# Reading a nanobody's interface with thiazole synthase

The starting design is a 119-residue nanobody that sits against two helices of bacterial thiazole synthase and the loops and strand beside them.

Target: MWEVGDRQLTSRFFLGTANYPSLDILQQAIQEAHAEVITVSLKRQHPSGKGGQKFWDILRAVGCHLLPNTAGCRTADDAMTMAEYARELFQTSWIKLEVIGDEDTLQPDPFELVKAAEVLIAKGFYVFPYCTEDLVLCQRLVECGCQVLMPWASPIGSGRGLLNLYHLQTLRSRFSNTTIIIDAGIGRPSHAALAMELGFDAVLLNTAVAQAQYPVKMAQAFRNAIVAGRIGYEAGIIHEKTMAYPSTPLLDTPFWQATIQQHKV

Starting design: QVQLVESGGGMVQPGGSLRLSCAASGFTFSEYRMSWVRRAPGKGPEWVSYINDSSSSILYADSVKGRFTISRDNAKNTLYLQMNSLKPEDTALYYCARFDVKKNRYDYWGQGTQVTVSS

Structure prediction before any mutation:
């Protein structure tokens, strides 16, 4: 059990809803993930399309908390406008704030992001800022009132995992009381397990599940990896060593002679 | 007991000015961010202006930029809104609201003070 915003959650697996092979597969993947939070995008809605009503029926049926995003916005003004529409449409003050600074890498614009975040917070939004692992940017976001950071792990859709591990670990250490959700670039279950083992609060991913050969089975795999990684973090991961250390005492006390002797390292 | 009490409202002609005050008590005022929010007849709440604890960050809705000035006096536990060049569309009940950064929401509101702009 953990908390973000005014919500109590048991899952640390946030799931994107874009680009699944079918809406039935999307629904099954959400259910198999045991996801409690899913992202939705205004720009990918097709109100006049055949799937529009079915998508809304699925959102109602799965009972997840919705996290709308401002996908595709390139200015703070555009993102703020889209956030207002999303709040009305999805009936939530939660917003995943994306302001894209570079169209090729989809890297966020740090200046427009901070500008939009502060205004939206003042307007009562609970902001989930899509950001980089830059320490100064993240400090500005926290100073403007963000209770959550969503640093990218690597470029969106790349599948490269936690590319700048030093920078991500620095964020975790510096912002120990801030919710940090690893976003973008998770490509396999071991990446999500690592994020959890490092003490990050959740992972958000989309492509690695939606574009897997078997998305529902991949959702299961990610769920199990996230649970295992988080339990591992809570149990206390041993300190890495450069040399082998014996797990049993050597010499003077043979194992069978002491019956059961506790090992001290 | 947290209390926020607004005052300074009234009737004024278009182009006129008013200064709203919000007296805060029951909490450490200097540690909280504050906003003015207004509710016009038949409409939902509209955010007007925001000021952080140190006054280093101040924000305005586009509809009031250049006409309204938010300020605070932490020694007197008071929030202010100077309203100049008032327009009929500024007619509303004006609320003082305290922002809880940890919960990311406005947790306490005053009773509001009425501002009426009409010829």
């Amino acid at each position: 059990m953990w908390e973000v915003g005014d919500r109590q959650l048991t899952s640390r697996f946030f799931l994107g809803t874009a680009n699944y092979p079918s809406l039935d597969i999307l629904q099954q993947a959400i259910q198999e993930a045991h996801a409690e939070v899913i992202t939705v995008s205004l720009k990918r809605q097709h109100p006049s399309g055949k799937g529009g009503q079915k998508f809304w029926d699925i959102l109602r049926a799965v009972g997840c908390h919705l996290l709308p995003n401002t996908a595709g916005c390139r200015t703070a003004d555009d993102a703020m406008t889209m956030a207002e529409y999303a709040r009305e449409l999805f009936q939530t003050s939660w917003i995943k704030l994306e302001v894209i600074g570079d169209e090729d890498t989809l890297q966020p614009d740090p200046f427009e992001l901070v500008k939009a975040a502060e205004v939206l917070i003042a307007k009562g939004f609970y902001v989930f800022p899509y950001c980089t692992e830059d320490l100064v940017l993240c400090q500005r976001l926290v100073e403007c009132g963000c209770q959550v950071l969503m640093p990218w792990a690597s470029p969106i859709g790349s599948g490269r995992g936690l590319l700048n591990l030093y920078h991500l670990q620095t964020l975790r250490s510096r912002f120990s009381n801030t919710t940090i959700i690893i976003d973008a670039g998770i490509g396999r279950p071991s990446h999500a397990a690592l994020a959890m083992e490092l003490g990050f609060d959740a992972v958000l991913l989309n492509t690695a599940v939606a574009q897997a050969q078997y998305p529902v089975k991949m959702a299961q795999a990610f769920r199990n990896a996230i649970v295992a990684g988080r339990i591992g973090y809570e149990a206390g991961i041993i300190h890495e060593k450069t040399m082998a250390y014996p797990s049993t005492p050597l010499l003077d006390t043979p194992f069978w002679q002491a019956t059961i002797q506790q090992h001290k390292v | 007991q947290v209390q926020l009490v607004e005052s300074g409202g009234g009737m004024v002609q278009p182009g006129g000015s008013l200064r709203l005050s919000c007296a805060a008590s029951g909490f450490t005022f200097s540690e909280y961010r504050m906003s003015w929010v207004r509710r016009a007849p038949g409409k939902g709440p509209e955010w007007v202006s925001y000021i952080n604890d140190s006054s280093s960050s101040i924000l305005y809705a586009d509809s009031v930029k250049g006409r309204f000035t938010i300020s605070r006096d932490n020694a007197k536990n008071t929030l202010y809104l100077q309203m100049n060049s008032l327009k009929p569309e500024d007619t509303a009940l004006y609320y003082c609201a305290r922002f809880d950064v940890k919960k990311n929401r406005y947790d306490y509101w005053g009773q509001g003070t009425q501002v009426t702009v009409s010829s």

Numbering runs sequentially along each chain, without an antibody scheme. The binder's W47, Y50, L59, F99 and Y106 cover the target helix from E118 to K123, where binder S57 hydrogen-bonds to target E118. Binder R33, V101 and N104 add hydrogen bonds nearby.

All structures and binding outcomes here are computed, not measured. Each trial makes a substitution in the reference, the best design so far.

## Around the binding loops

Problem: Compared with the reference, does S57W improve binding?

Solution: No, predicted binding declines sharply. Serine hydrogen-bonds to target E118, whereas the tryptophan variant finds no reliable placement. The large ring probably does not fit.

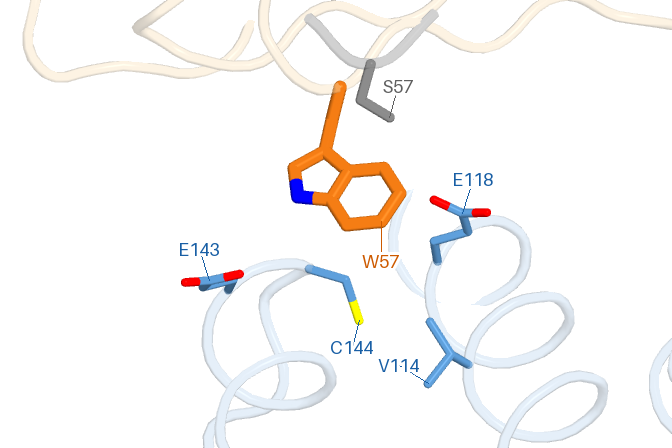
S57W near target V114, E118, E143 and C144, with the old side chain gray, the new one orange and target residues blue. The close-ups each come from a single predicted structure, whose polar contacts are dashed; a bond that most other predictions lack is treated as absent in the text.

Problem: Could K103I boost affinity for the target?

Solution: No, it is predicted to reduce binding greatly. The lysine has no stable target partner, so its contacts do not explain why the variant cannot be docked with confidence.

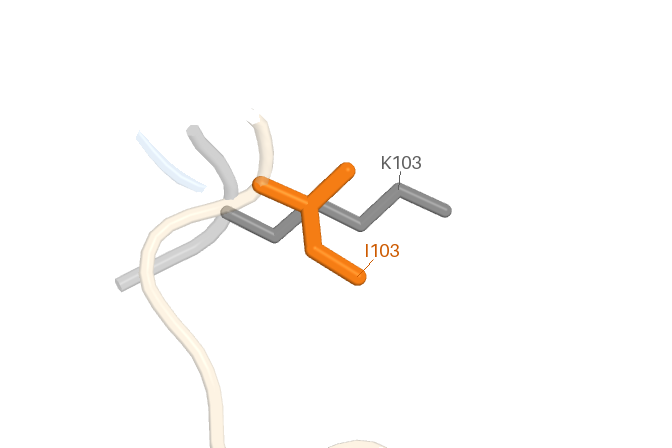
K103I laid onto the earlier design's pose, with no target residue close enough to draw.

Problem: What happens when the binder carries R105H?

Solution: Modelled binding deteriorates. Arginine only grazes target D6, yet with histidine the binder's position becomes uncertain. A long, positive side chain may help near this aspartate.

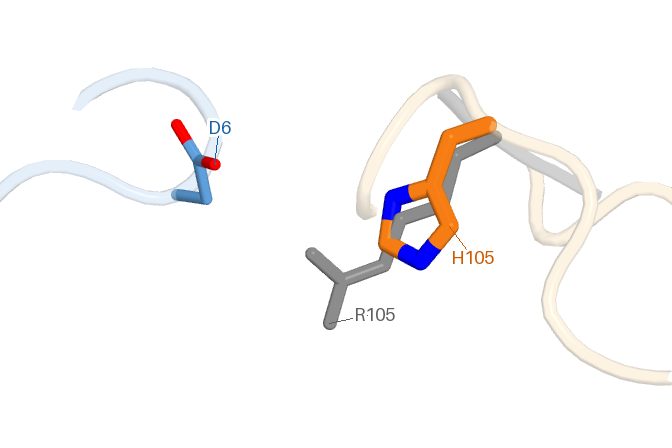
R105H beside target D6.

Problem: Assess whether R33N damages binding.

Solution: It does; predicted binding suffers badly. Arginine hydrogen-bonds to the backbone of target E143 and C144, at a helix end. Asparagine is probably too short to reach, and no dependable pose emerges.

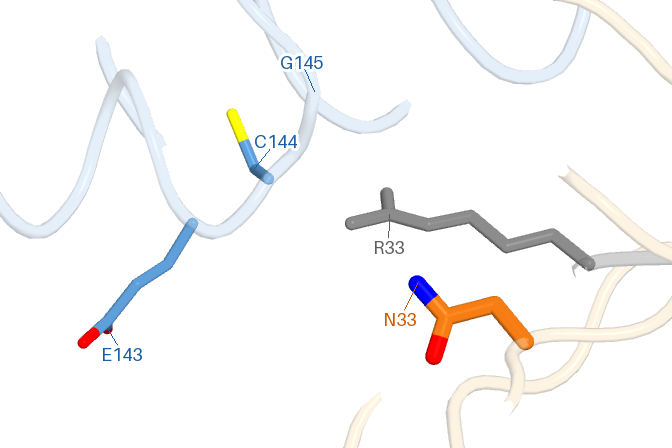
R33N with target E143, C144 and G145.

Problem: The V101L variant and the reference bind about equally. True or false?

Solution: True, as modelled. Valine's backbone hydrogen bond to target Q147 gives way to leucine packing against target G145, apparently an even trade. The reference keeps valine.

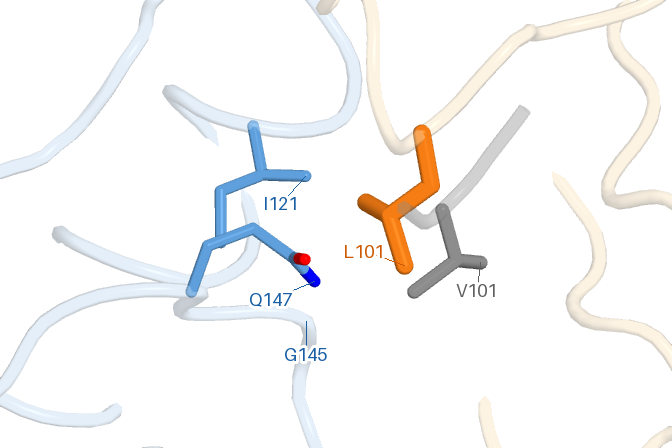
V101L among target I121, G145 and Q147.

## CDR2 and the target helix

Problem: Does L59H bind better than the reference?

Solution: No, computed binding falls steeply. Leucine rests against target E118 and V119, while the histidine variant has no convincing pose. A polar ring seems a poor replacement for that nonpolar packing.

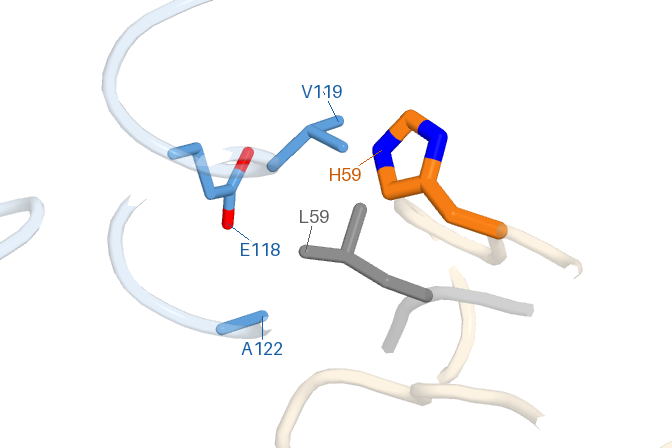
L59H facing target E118, V119 and A122.

Problem: Could L59V strengthen binding?

Solution: No, a large loss is predicted, and the binder's placement is unclear. Valine is also nonpolar, which suggests that leucine's length and shape matter against target E118 and V119.

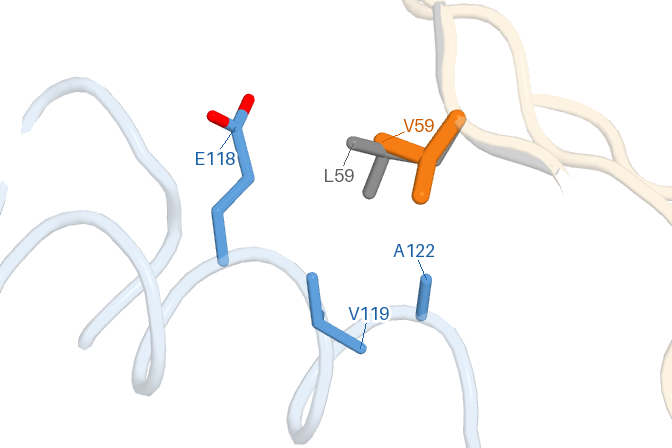
L59V laid onto the earlier design's pose, by target E118, V119 and A122.

Problem: What does S57N do to binding?

Solution: Binding is expected to deteriorate severely. Asparagine could in principle inherit serine's hydrogen bond to target E118, but no trustworthy pose forms. Polarity alone appears insufficient here.

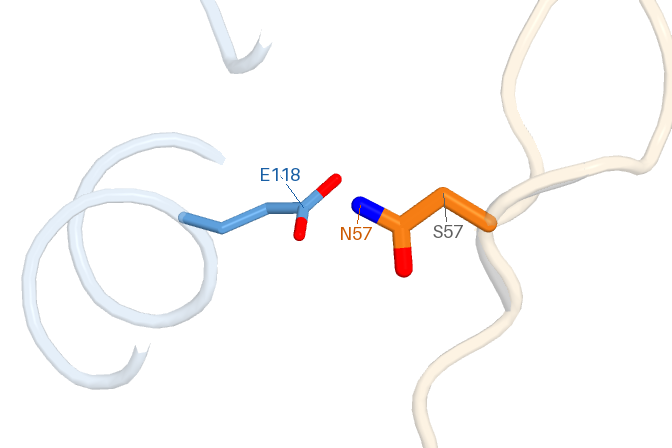
S57N laid onto the earlier design's pose, beside target E118.

## CDR3 and the neighboring helix face

Problem: Assess whether N104Q harms binding.

Solution: It doesn't; predicted binding improves. Asparagine hydrogen-bonds to the backbone of target F125 and leans on Y126. Glutamine keeps target Y126, adds packing against Q147 and bonds instead to the backbone of V127 and G145. Its extra methylene plausibly lets the amide bridge both target segments. N104Q joins the reference.

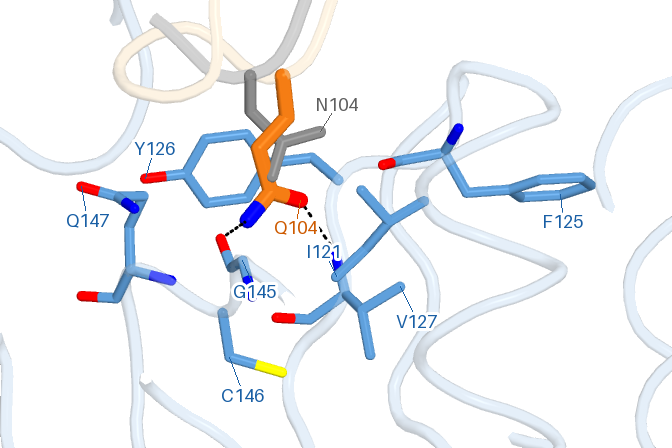
N104Q amid target F125, Y126, V127, G145 and Q147.

Problem: With Q104 in place, the V101L variant and the reference bind about equally. True or false?

Solution: False; the variant is predicted to bind better and becomes the reference. Valine now lies against target G145, as does leucine, so the contacts leave the gain unexplained. The same substitution is neutral alongside binder N104, suggesting that Q104 sets the loop to suit a larger side chain.

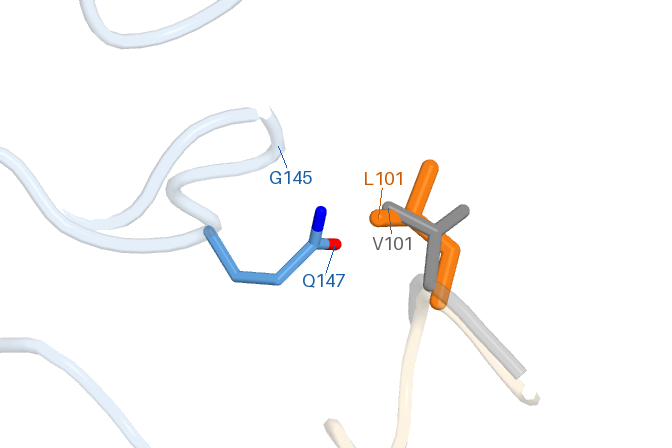
V101L next to target G145 and Q147.

Problem: Does L59A improve on the reference?

Solution: No, modelled binding declines. Alanine still touches target V119 but loses E118, and the binder shifts. Binder R33 gains a salt bridge to target E118 and packing against E118 and C144. However, binder W47, Q104 and R105 lose their contacts with target A122, Y126 and D6, respectively. Leucine may help seat the whole interface.

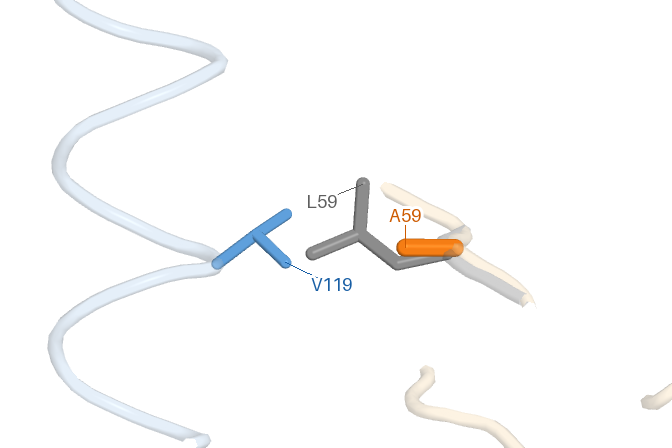
L59A near target V119, with the old binder laid onto the new pose.

Problem: Could F99L raise affinity?

Solution: Yes, it boosts predicted binding and is carried forward. Phenylalanine presses against target I121, which leucine hardly reaches, but binder Y50 now meets target E118 and binder K103 forms a salt bridge with target E3. The smaller side chain may let other residues settle closer.

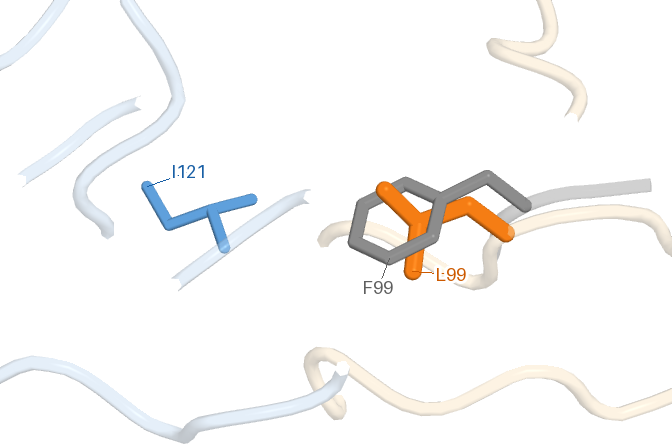
F99L beside target I121.

## Charged and polar contacts

Problem: What happens to binding with R33I?

Solution: Computed binding deteriorates drastically. In this reference, arginine forms a salt bridge with target E118 as well as bonding to the backbone of E143 and C144. Isoleucine's side chain can do neither, which probably explains the lack of a credible pose.

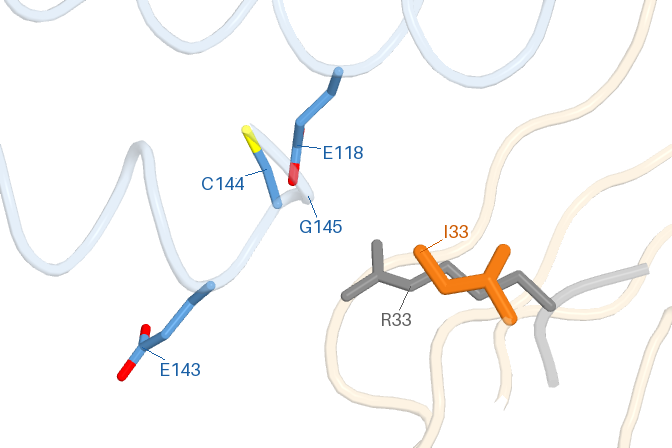
R33I with target E118, E143, C144 and G145.

Problem: Assess whether S57E weakens binding.

Solution: It does; predicted binding suffers. Glutamate lies against target E118 and C144, replacing a hydrogen bond with a negative charge that E118 probably repels. Binder Y50 also loses target E118, and binder Q104 loses target I121.

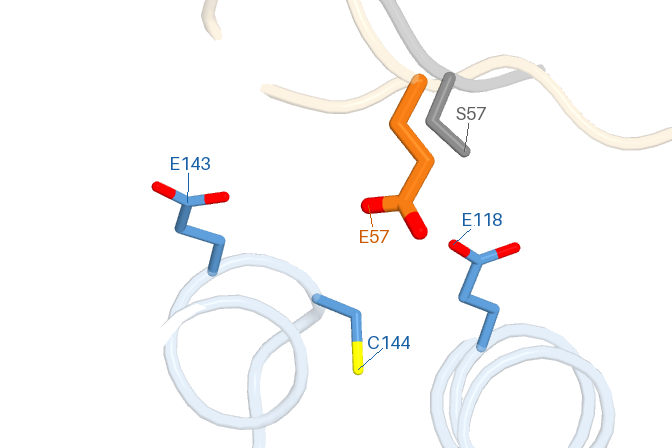
S57E near target E118, E143 and C144.

Problem: The R105E variant and the reference bind about equally. True or false?

Solution: False; the variant is expected to bind worse. Arginine now forms a salt bridge with target D6, while glutamate holds no lasting contact, consistent with the reversed charge. Binder Y50 again loses its packing against target E118.

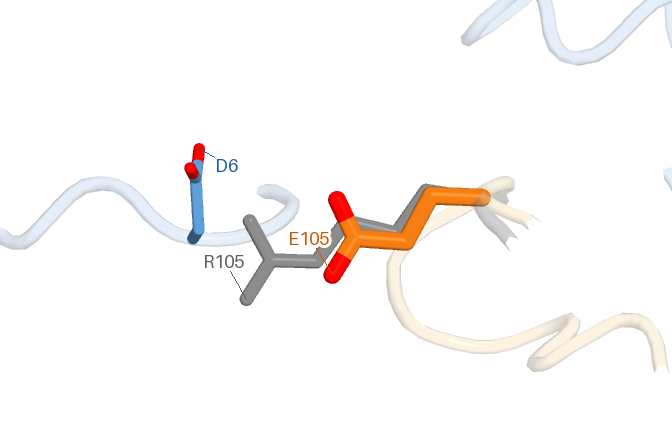
R105E beside target D6.

Problem: Relative to the reference, does Q104H improve binding?

Solution: No, computed binding declines. Histidine retains packing against target I121, Y126 and Q147, adds F125 and still bonds to the backbone of G145. Its other backbone bond moves from target V127 to F125, asparagine's partner, and binder Y50 slips off target E118. Reaching target V127 may be what distinguishes glutamine.

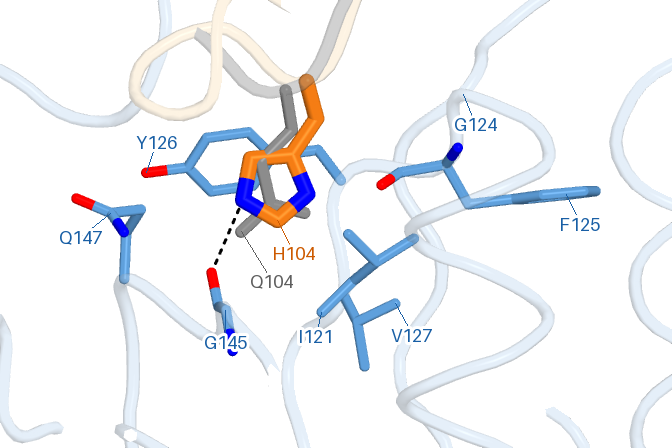
Q104H amid target I121, F125, Y126, V127, G145 and Q147.

Problem: Could S57T boost binding?

Solution: No, predicted binding stays about level. Threonine preserves the hydrogen bond to target E118 and adds packing there without clear benefit. A small hydroxyl side chain seems to be what counts, and the reference keeps serine.

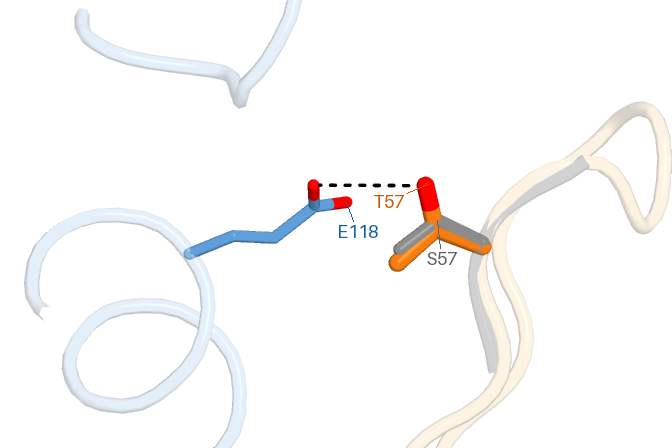
S57T beside target E118.

## The interface as a whole

The best design overall carries F99L, V101L and N104Q. It is predicted to bind far better than the start, with a confidently modelled interface.

Final design: QVQLVESGGGMVQPGGSLRLSCAASGFTFSEYRMSWVRRAPGKGPEWVSYINDSSSSILYADSVKGRFTISRDNAKNTLYLQMNSLKPEDTALYYCARLDLKKQRYDYWGQGTQVTVSS

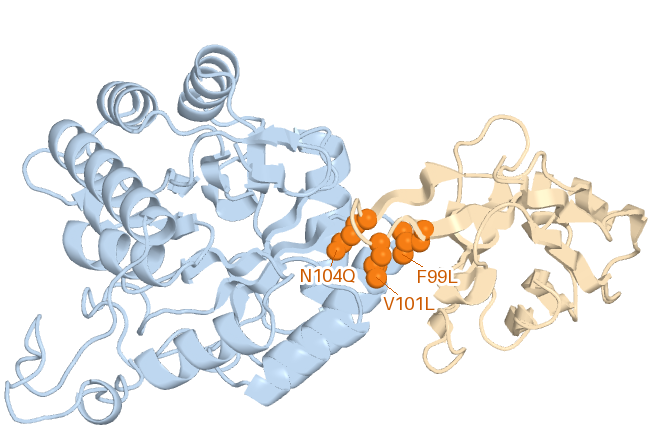
The final complex, with the target pale blue, the binder pale orange and side chains that differ from the start as orange spheres.

Along the target helix, the predictions favor serine or threonine at binder position 57, bonding to target E118, and leucine at 59, against target E118 and V119. Binder R33 links target E118 to the backbone of E143 and C144. The binder's aromatic W47, Y50 and Y106 surround target A122, though no trial varies them.

In CDR3, the predictions favor glutamine at 104 to bridge the backbone of target V127 and G145, accompanied by leucines at 99 and 101. The binder's positive K103 and R105 pair with target E3 and D6.

The models argue against replacing R33, L59 or Q104 with the alternatives tried, removing the positive charge at 103 or 105, and putting a larger or acidic side chain in place of the small hydroxyl at 57.